Design review: a minibinder for archaeal ribonuclease P protein component 2

Target, ribonuclease P protein component 2 from Archaea: MKYRIPKSMRDKKRYLKVRLIAETTFTQDEVRHALWGSLLQLVGDLGASRTQTWVSSWEEEPGEGYVRCAIPAVDTVIVALKLITEMRKSHVTFVIEGVSGTIKSLRNAPDGAKIK

Starting design: QNYQDFSDEELSELLGLSLELVRELRSEEENGIASLYVADEPFRIDEEGNPEWHLLFVLRDENSDRVRIESRLYRIANGRAEIIDSEVIEYEQ

All structures here are computed models, and every binding outcome is a prediction drawn from them, not a measurement.

1. For the candidate with binder replacements L56->I, Y91->A and Q93->R, we'd expect binding to be far weaker than the starting design's. Originally, L56 lies against target V79, K82 and L83, Y91 covers target V74, I78 and V99, and Q93 hydrogen-bonds to target R14 and I71. The candidate cannot be placed reliably, so its contacts are unknown. Removing the Y91 ring from a nonpolar patch is a plausible cause, though not an isolated one.

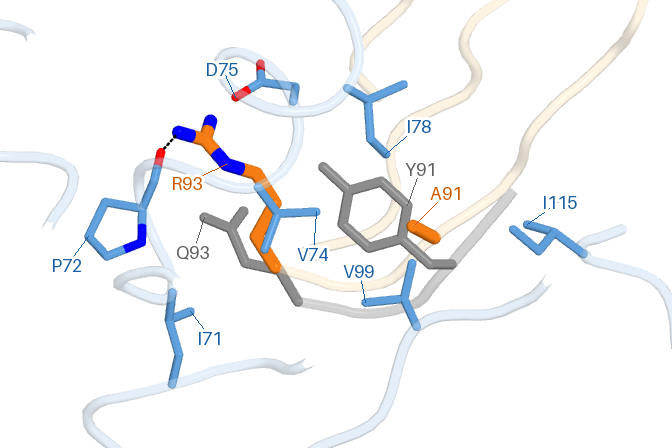
Q93->R and Y91->A near target I71, V74, D75, I78 and V99, with old side chains gray, new ones orange and target residues blue. Each close-up shows one of several predicted models, with close polar atoms joined by dashes; the description keeps to bonds found in a majority of the models.

2. Together, H54->Y, S86->M and E87->Q are predicted to strengthen binding. Binder Q87 trades a salt bridge with target K82 for hydrogen bonds to K82 and the backbone of target I96. An amide can both donate and accept hydrogen bonds, which may suit this spot. Binder position 54 leaves target K82 and only brushes target T85 and T93, while M86 makes no lasting contact. This becomes the best design so far.

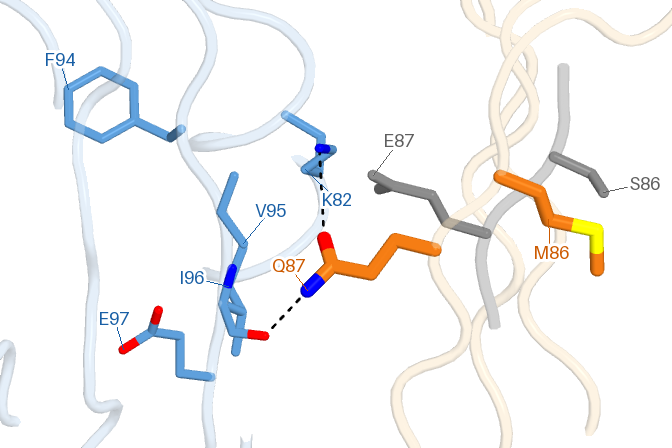
E87->Q and S86->M near target K82, V95 and I96.

3. With F43->L, R60->Q and Q93->E, the binder is modelled as likely looser than the best design so far. Binder L43 still meets target T85, but Q60 loses the salt bridge to target D75, and E93 gives up backbone hydrogen bonds with target R14 and I71. The cost cannot be assigned to any one replacement, and none is kept.

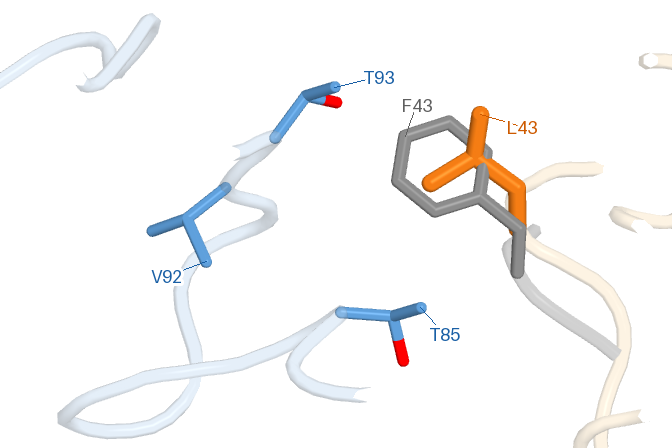
F43->L beside target T85, V92 and T93.

4. Predicted binding under A39->K and R80->S is improved. Binder A39 only grazes target L83, whereas lysine rests its long hydrocarbon stem there and hydrogen-bonds to target T85. Binder position 80 stays clear of the target, so the lysine's reach is the more direct explanation. Both replacements carry forward.

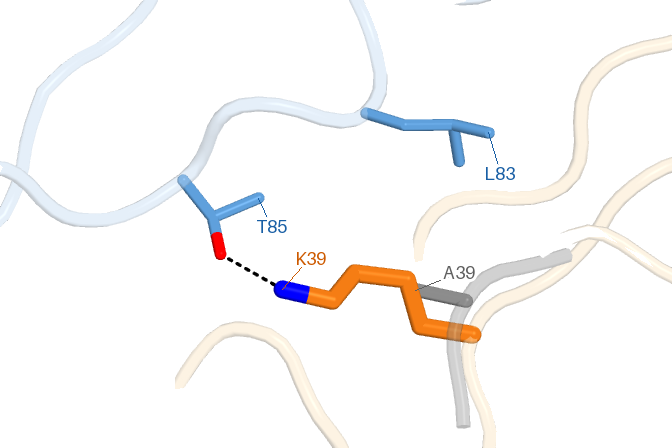
A39->K beside target L83 and T85.

5. For the Y3->F and S71->G candidate, we'd expect weaker binding than for the best design so far. Binder Y3 sits against target Q41, L42 and L83, but phenylalanine fails to stay there, suggesting that the hydroxyl helps seat the ring. Glycine drops a light contact with target K82 and may loosen its own strand. Binder Y54 gains contact with that lysine, but the hydrogen bonds from binder K39 to target T85 and binder Q87 to target I96 disappear. Neither replacement stays.

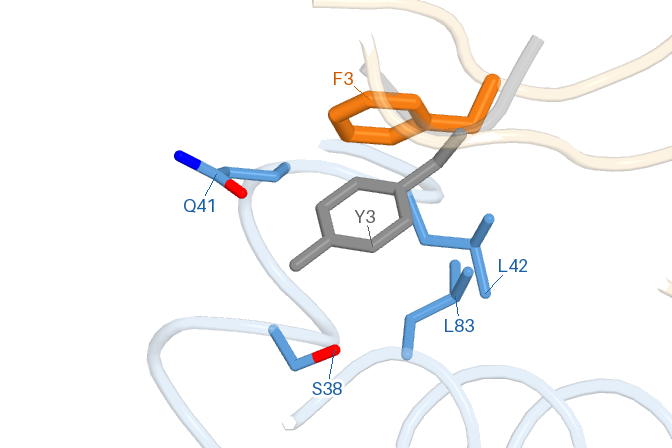
Y3->F near target Q41, L42 and L83.

6. Introducing N2->E, I89->L and Q93->T is predicted to weaken binding greatly, and the candidate is dropped. Binder E2 loses a faint contact with target Q41, and binder position 93 loses its backbone hydrogen bond to target R14. Binder L89 still meets target I78 and I96 and also reaches target I115. Leucine may suit a strand less well than isoleucine, but the contacts do not explain so large a decline.

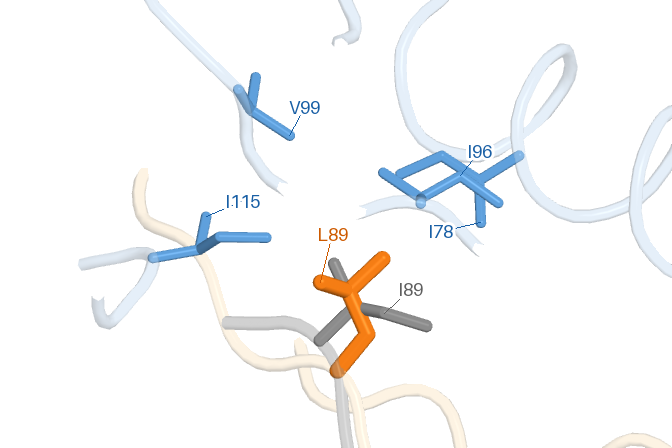
I89->L among target I78, I96, V99 and I115.

7. With S71->T alone, the binder is modelled as likely tighter than the best design so far. Serine hardly reaches target K82, while threonine, with its extra methyl group, sits against it. The binder also settles differently: its Y37 gains target L83, its K39 leaves target L83 and T85 to hydrogen-bond with target Q41, and its F43 moves from target T85 to E86. The benefit belongs to this replacement, though it may act through both local packing and repositioning. T71 is kept.

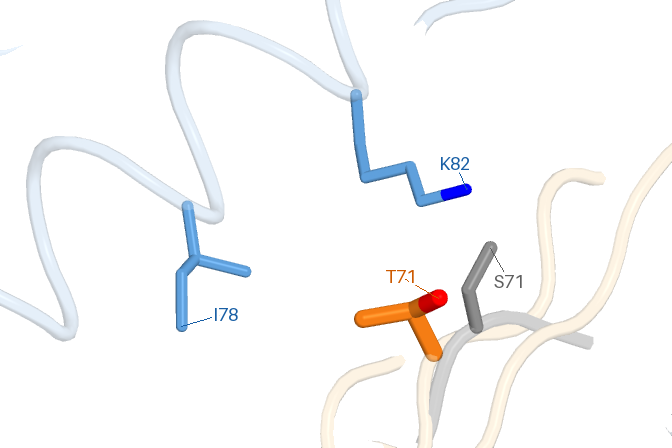
S71->T beside target I78 and K82.

8. Predicted binding under D85->N, V88->I and I89->T is impaired. Binder N85 turns a salt bridge with target K82 into a hydrogen bond. The smaller, more polar binder T89 keeps target I78 but loses I96, and binder I88 has no lasting contact. A backbone hydrogen bond between binder N2 and target Q41 also goes. Lost charge pairing and thinner nonpolar cover could both contribute, and the candidate is set aside.

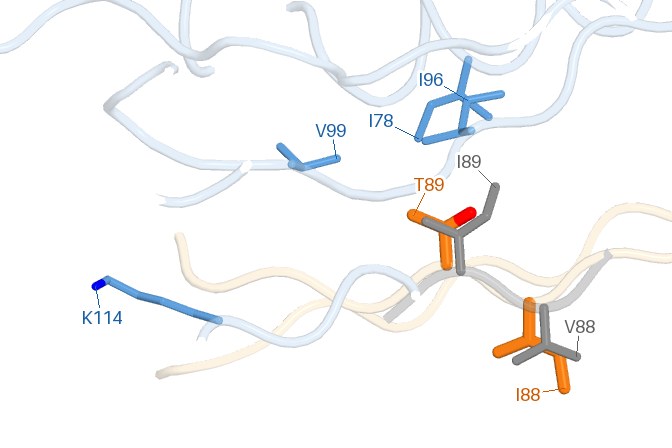
I89->T and V88->I near target I78, I96, V99 and K114.

9. For the D85->N, I89->T and E92->D candidate, we'd expect binding to fall below that of the best design so far. Binder N85 now only skims target K82 and T93, and binder T89 again loses target I96. Binder D92 brushes target R14 and binder L73 picks up target T85, apparently without compensating. The shared replacements at 85 and 89 remain suspects, and nothing carries forward.

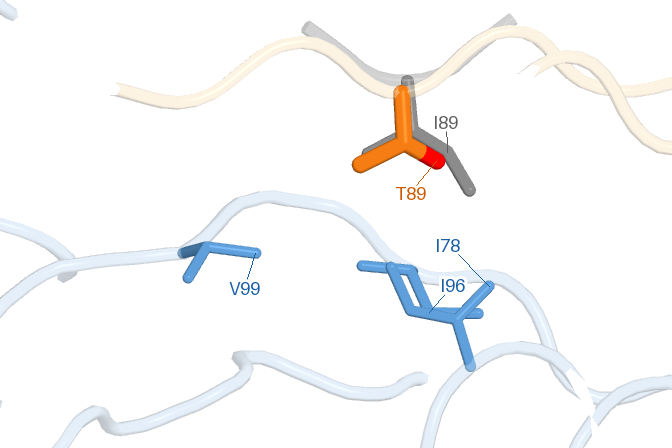
I89->T near target I78, I96 and V99.

10. Pairing I84->V with I89->T is predicted to weaken binding sharply, so the pair is discarded. Binder position 84 is out of contact either way. This time binder T89 holds target I96 and loses I78, suggesting that threonine cannot span both as isoleucine does. The binder also loses its N2 hydrogen bond with target Q41, its Y37 contact with target L83 and its Q87 packing against target K82.

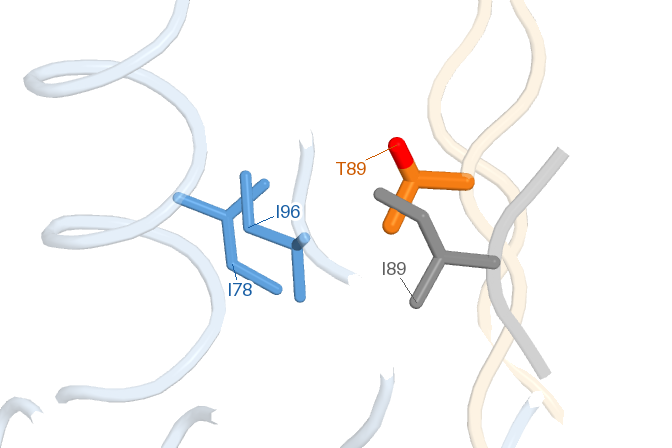
I89->T with target I78 and I96.

11. With Q4->Y, R60->S and I84->V, the binder is modelled as likely tighter, and it becomes the best design so far. None of the new side chains holds a contact, and binder positions 60 and 91 both lose polar bonds to target D75. Elsewhere, binder R44 gains a salt bridge to target E86 and binder D85 settles against target T93, so the benefit may be indirect. The R60 salt bridge appears dispensable, and the presence of V84 here points toward I89->T as the liability in candidate 10.

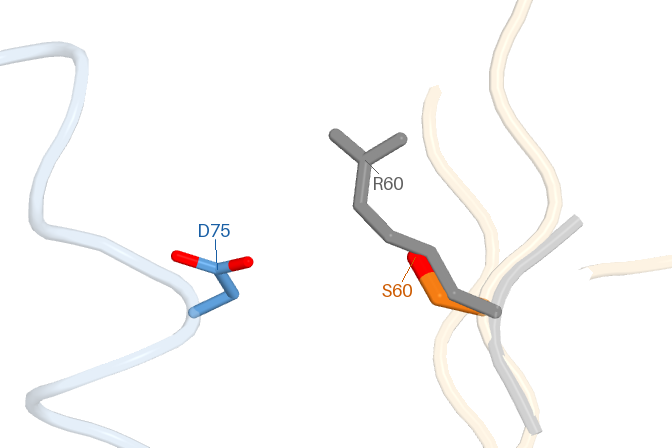
R60->S beside target D75.

12. Predicted binding under Y3->A, Y54->R and I89->V is severely impaired. Binder A3 keeps only traces of contact with target Q41 and L42, binder R54 leaves target T85 for the backbone of target K82, and binder V89 loses target I78. The binder moves, gaining contacts through its K39 and F43 but losing its hydrogen bonds with target Q41. Shrinking two side chains that cover nonpolar surface probably contributes. The candidate is dropped.

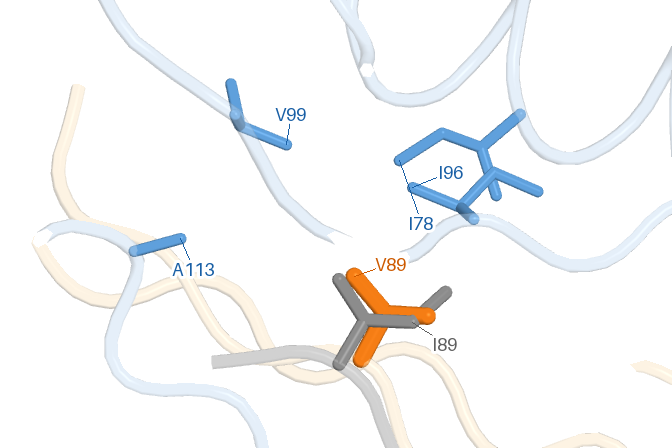
I89->V near target I78, I96 and V99.

13. For the K39->S, M86->S and Q87->D candidate, we'd expect weaker binding than for the best design so far. Binder S39 no longer reaches target Q41, and position 86 stays out of contact. Binder D87 forms a salt bridge with target K82 but loses target V95 and I96, including the backbone hydrogen bond. As in candidate 2, glutamine's reach and donor group seem more useful here than a negative charge. These replacements are not kept.

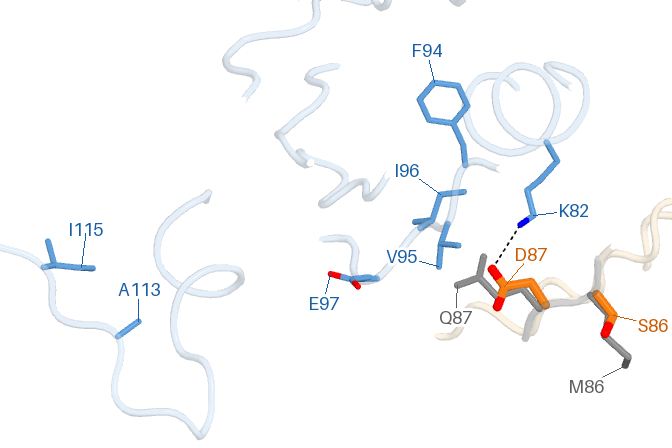
Q87->D and M86->S near target K82, V95 and I96.

14. On its own, V58->Y is predicted to weaken binding. Valine only grazes target V79, while tyrosine lies against target D75, I78 and V79 and hydrogen-bonds to D75. Yet binder I69 loses target D75, binder Y37 loses target L83, and the backbone bond between binder N2 and target Q41 breaks. The large ring probably wedges the surfaces apart, costing more than its own contacts return. Valine stays.

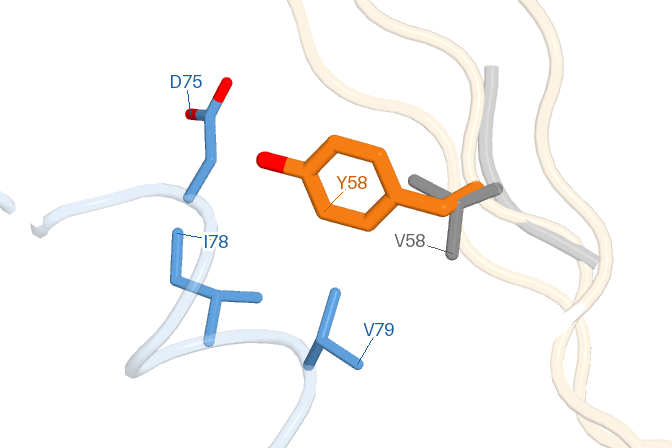
V58->Y beside target D75, I78 and V79.

15. With N2->H and Y54->T, the binder is modelled as likely looser than the best design so far. Binder H2 rests against target Q41 without the backbone-to-backbone hydrogen bond that N2 makes, perhaps because the side chain changes how the loop lies. The shorter binder T54 scarcely reaches target T85. Either loss could matter, and both replacements are dropped.

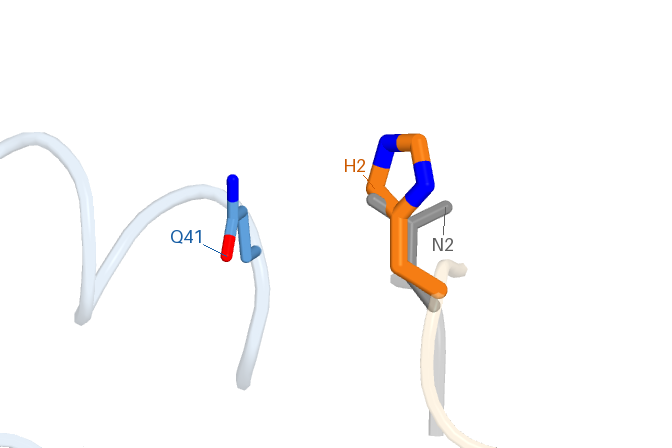
N2->H beside target Q41.

16. Predicted binding under Y3->L, M86->N and V88->Q is impaired. Binder L3 does not hold the tyrosine's place on target Q41, L42 and L83, so hydrophobicity alone seems insufficient. Binder N86 and Q88 merely brush the target's C-terminal tail. Binder K39 moves from target Q41 to L83, and binder F43 and R44 both lose target E86. The best design so far stands.

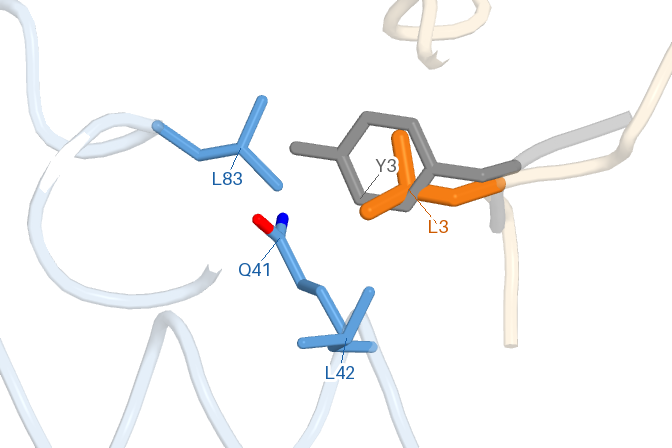
Y3->L near target Q41, L42 and L83.

17. For the Y3->R and V58->T candidate, we'd expect binding to be weaker than that of the best design so far. Binder R3 loses the tyrosine's contacts, while binder T58 grazes target V79 as valine does. Binder Y4 steps onto target L42 and L83, suggesting that this patch suits a tyrosine ring. Even so, binder N2 and K39 lose their hydrogen bonds with target Q41, and binder F43 leaves target E86. Neither replacement is kept.

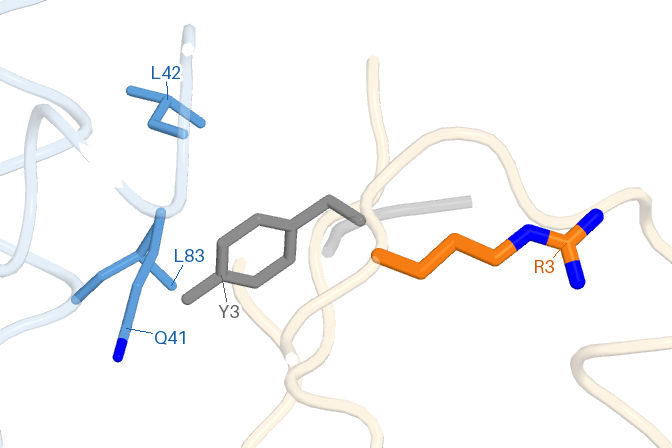
Y3->R near target Q41, L42 and L83.

18. Combining D85->L and Q87->V is predicted to weaken binding greatly. Beforehand, binder D85 forms a salt bridge with target K82, and binder Q87 hydrogen-bonds to both K82 and the backbone of target I96. Leucine and valine side chains can make none of these bonds, which plausibly leaves the lysine without polar partners. Modelling finds no dependable arrangement for the complex, and the candidate is set aside.

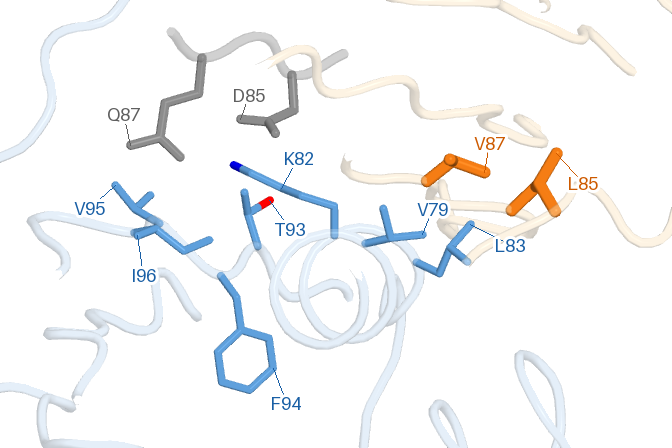
Q87->V and D85->L, overlaid on the earlier design's pose, near target K82, T93, V95 and I96.

The best design overall is candidate 11, which carries Q4->Y, A39->K, H54->Y, R60->S, S71->T, R80->S, I84->V, S86->M and E87->Q. It is predicted to bind far better than the starting design, with a confidently modelled interface.

Final design: QNYYDFSDEELSELLGLSLELVRELRSEEENGIASLYVKDEPFRIDEEGNPEWYLLFVLSDENSDRVRIETRLYRIANGSAEIVDMQVIEYEQ

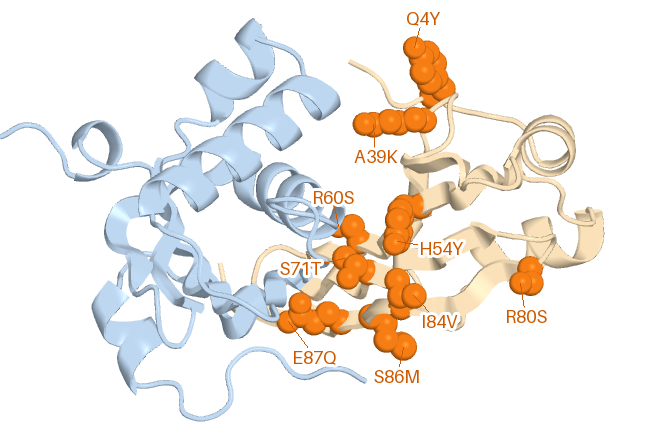
The whole final complex, with the target pale blue, the binder pale orange and side chains that differ from the start as orange spheres.

The predictions favor a binder sheet that covers the target's nonpolar helix surface and surrounds target K82 with suitable partners. Around that lysine, they favor an acid at binder 85, threonine at binder 71, and glutamine at binder 87, which also reaches the backbone of target I96. The nonpolar cover comes from binder Y37 and L56 over target V79 and L83, binder I89 spanning target I78 and I96, and binder Y91 over target V74 and V99.

At the edges, the models favor tyrosine at binder 3 against target L42 and L83, with binder N2 and K39 hydrogen-bonding to target Q41. Binder Y54 meets target T85, and binder F43 and R44 engage target E86, while a salt bridge to target D75 appears optional.

The predictions argue against a bulky ring at binder 58, nonpolar side chains at both 85 and 87, and the replacements tried for Y3 and I89. Only S71->T and V58->Y are tested alone, so the other preferences are inferences from combined replacements.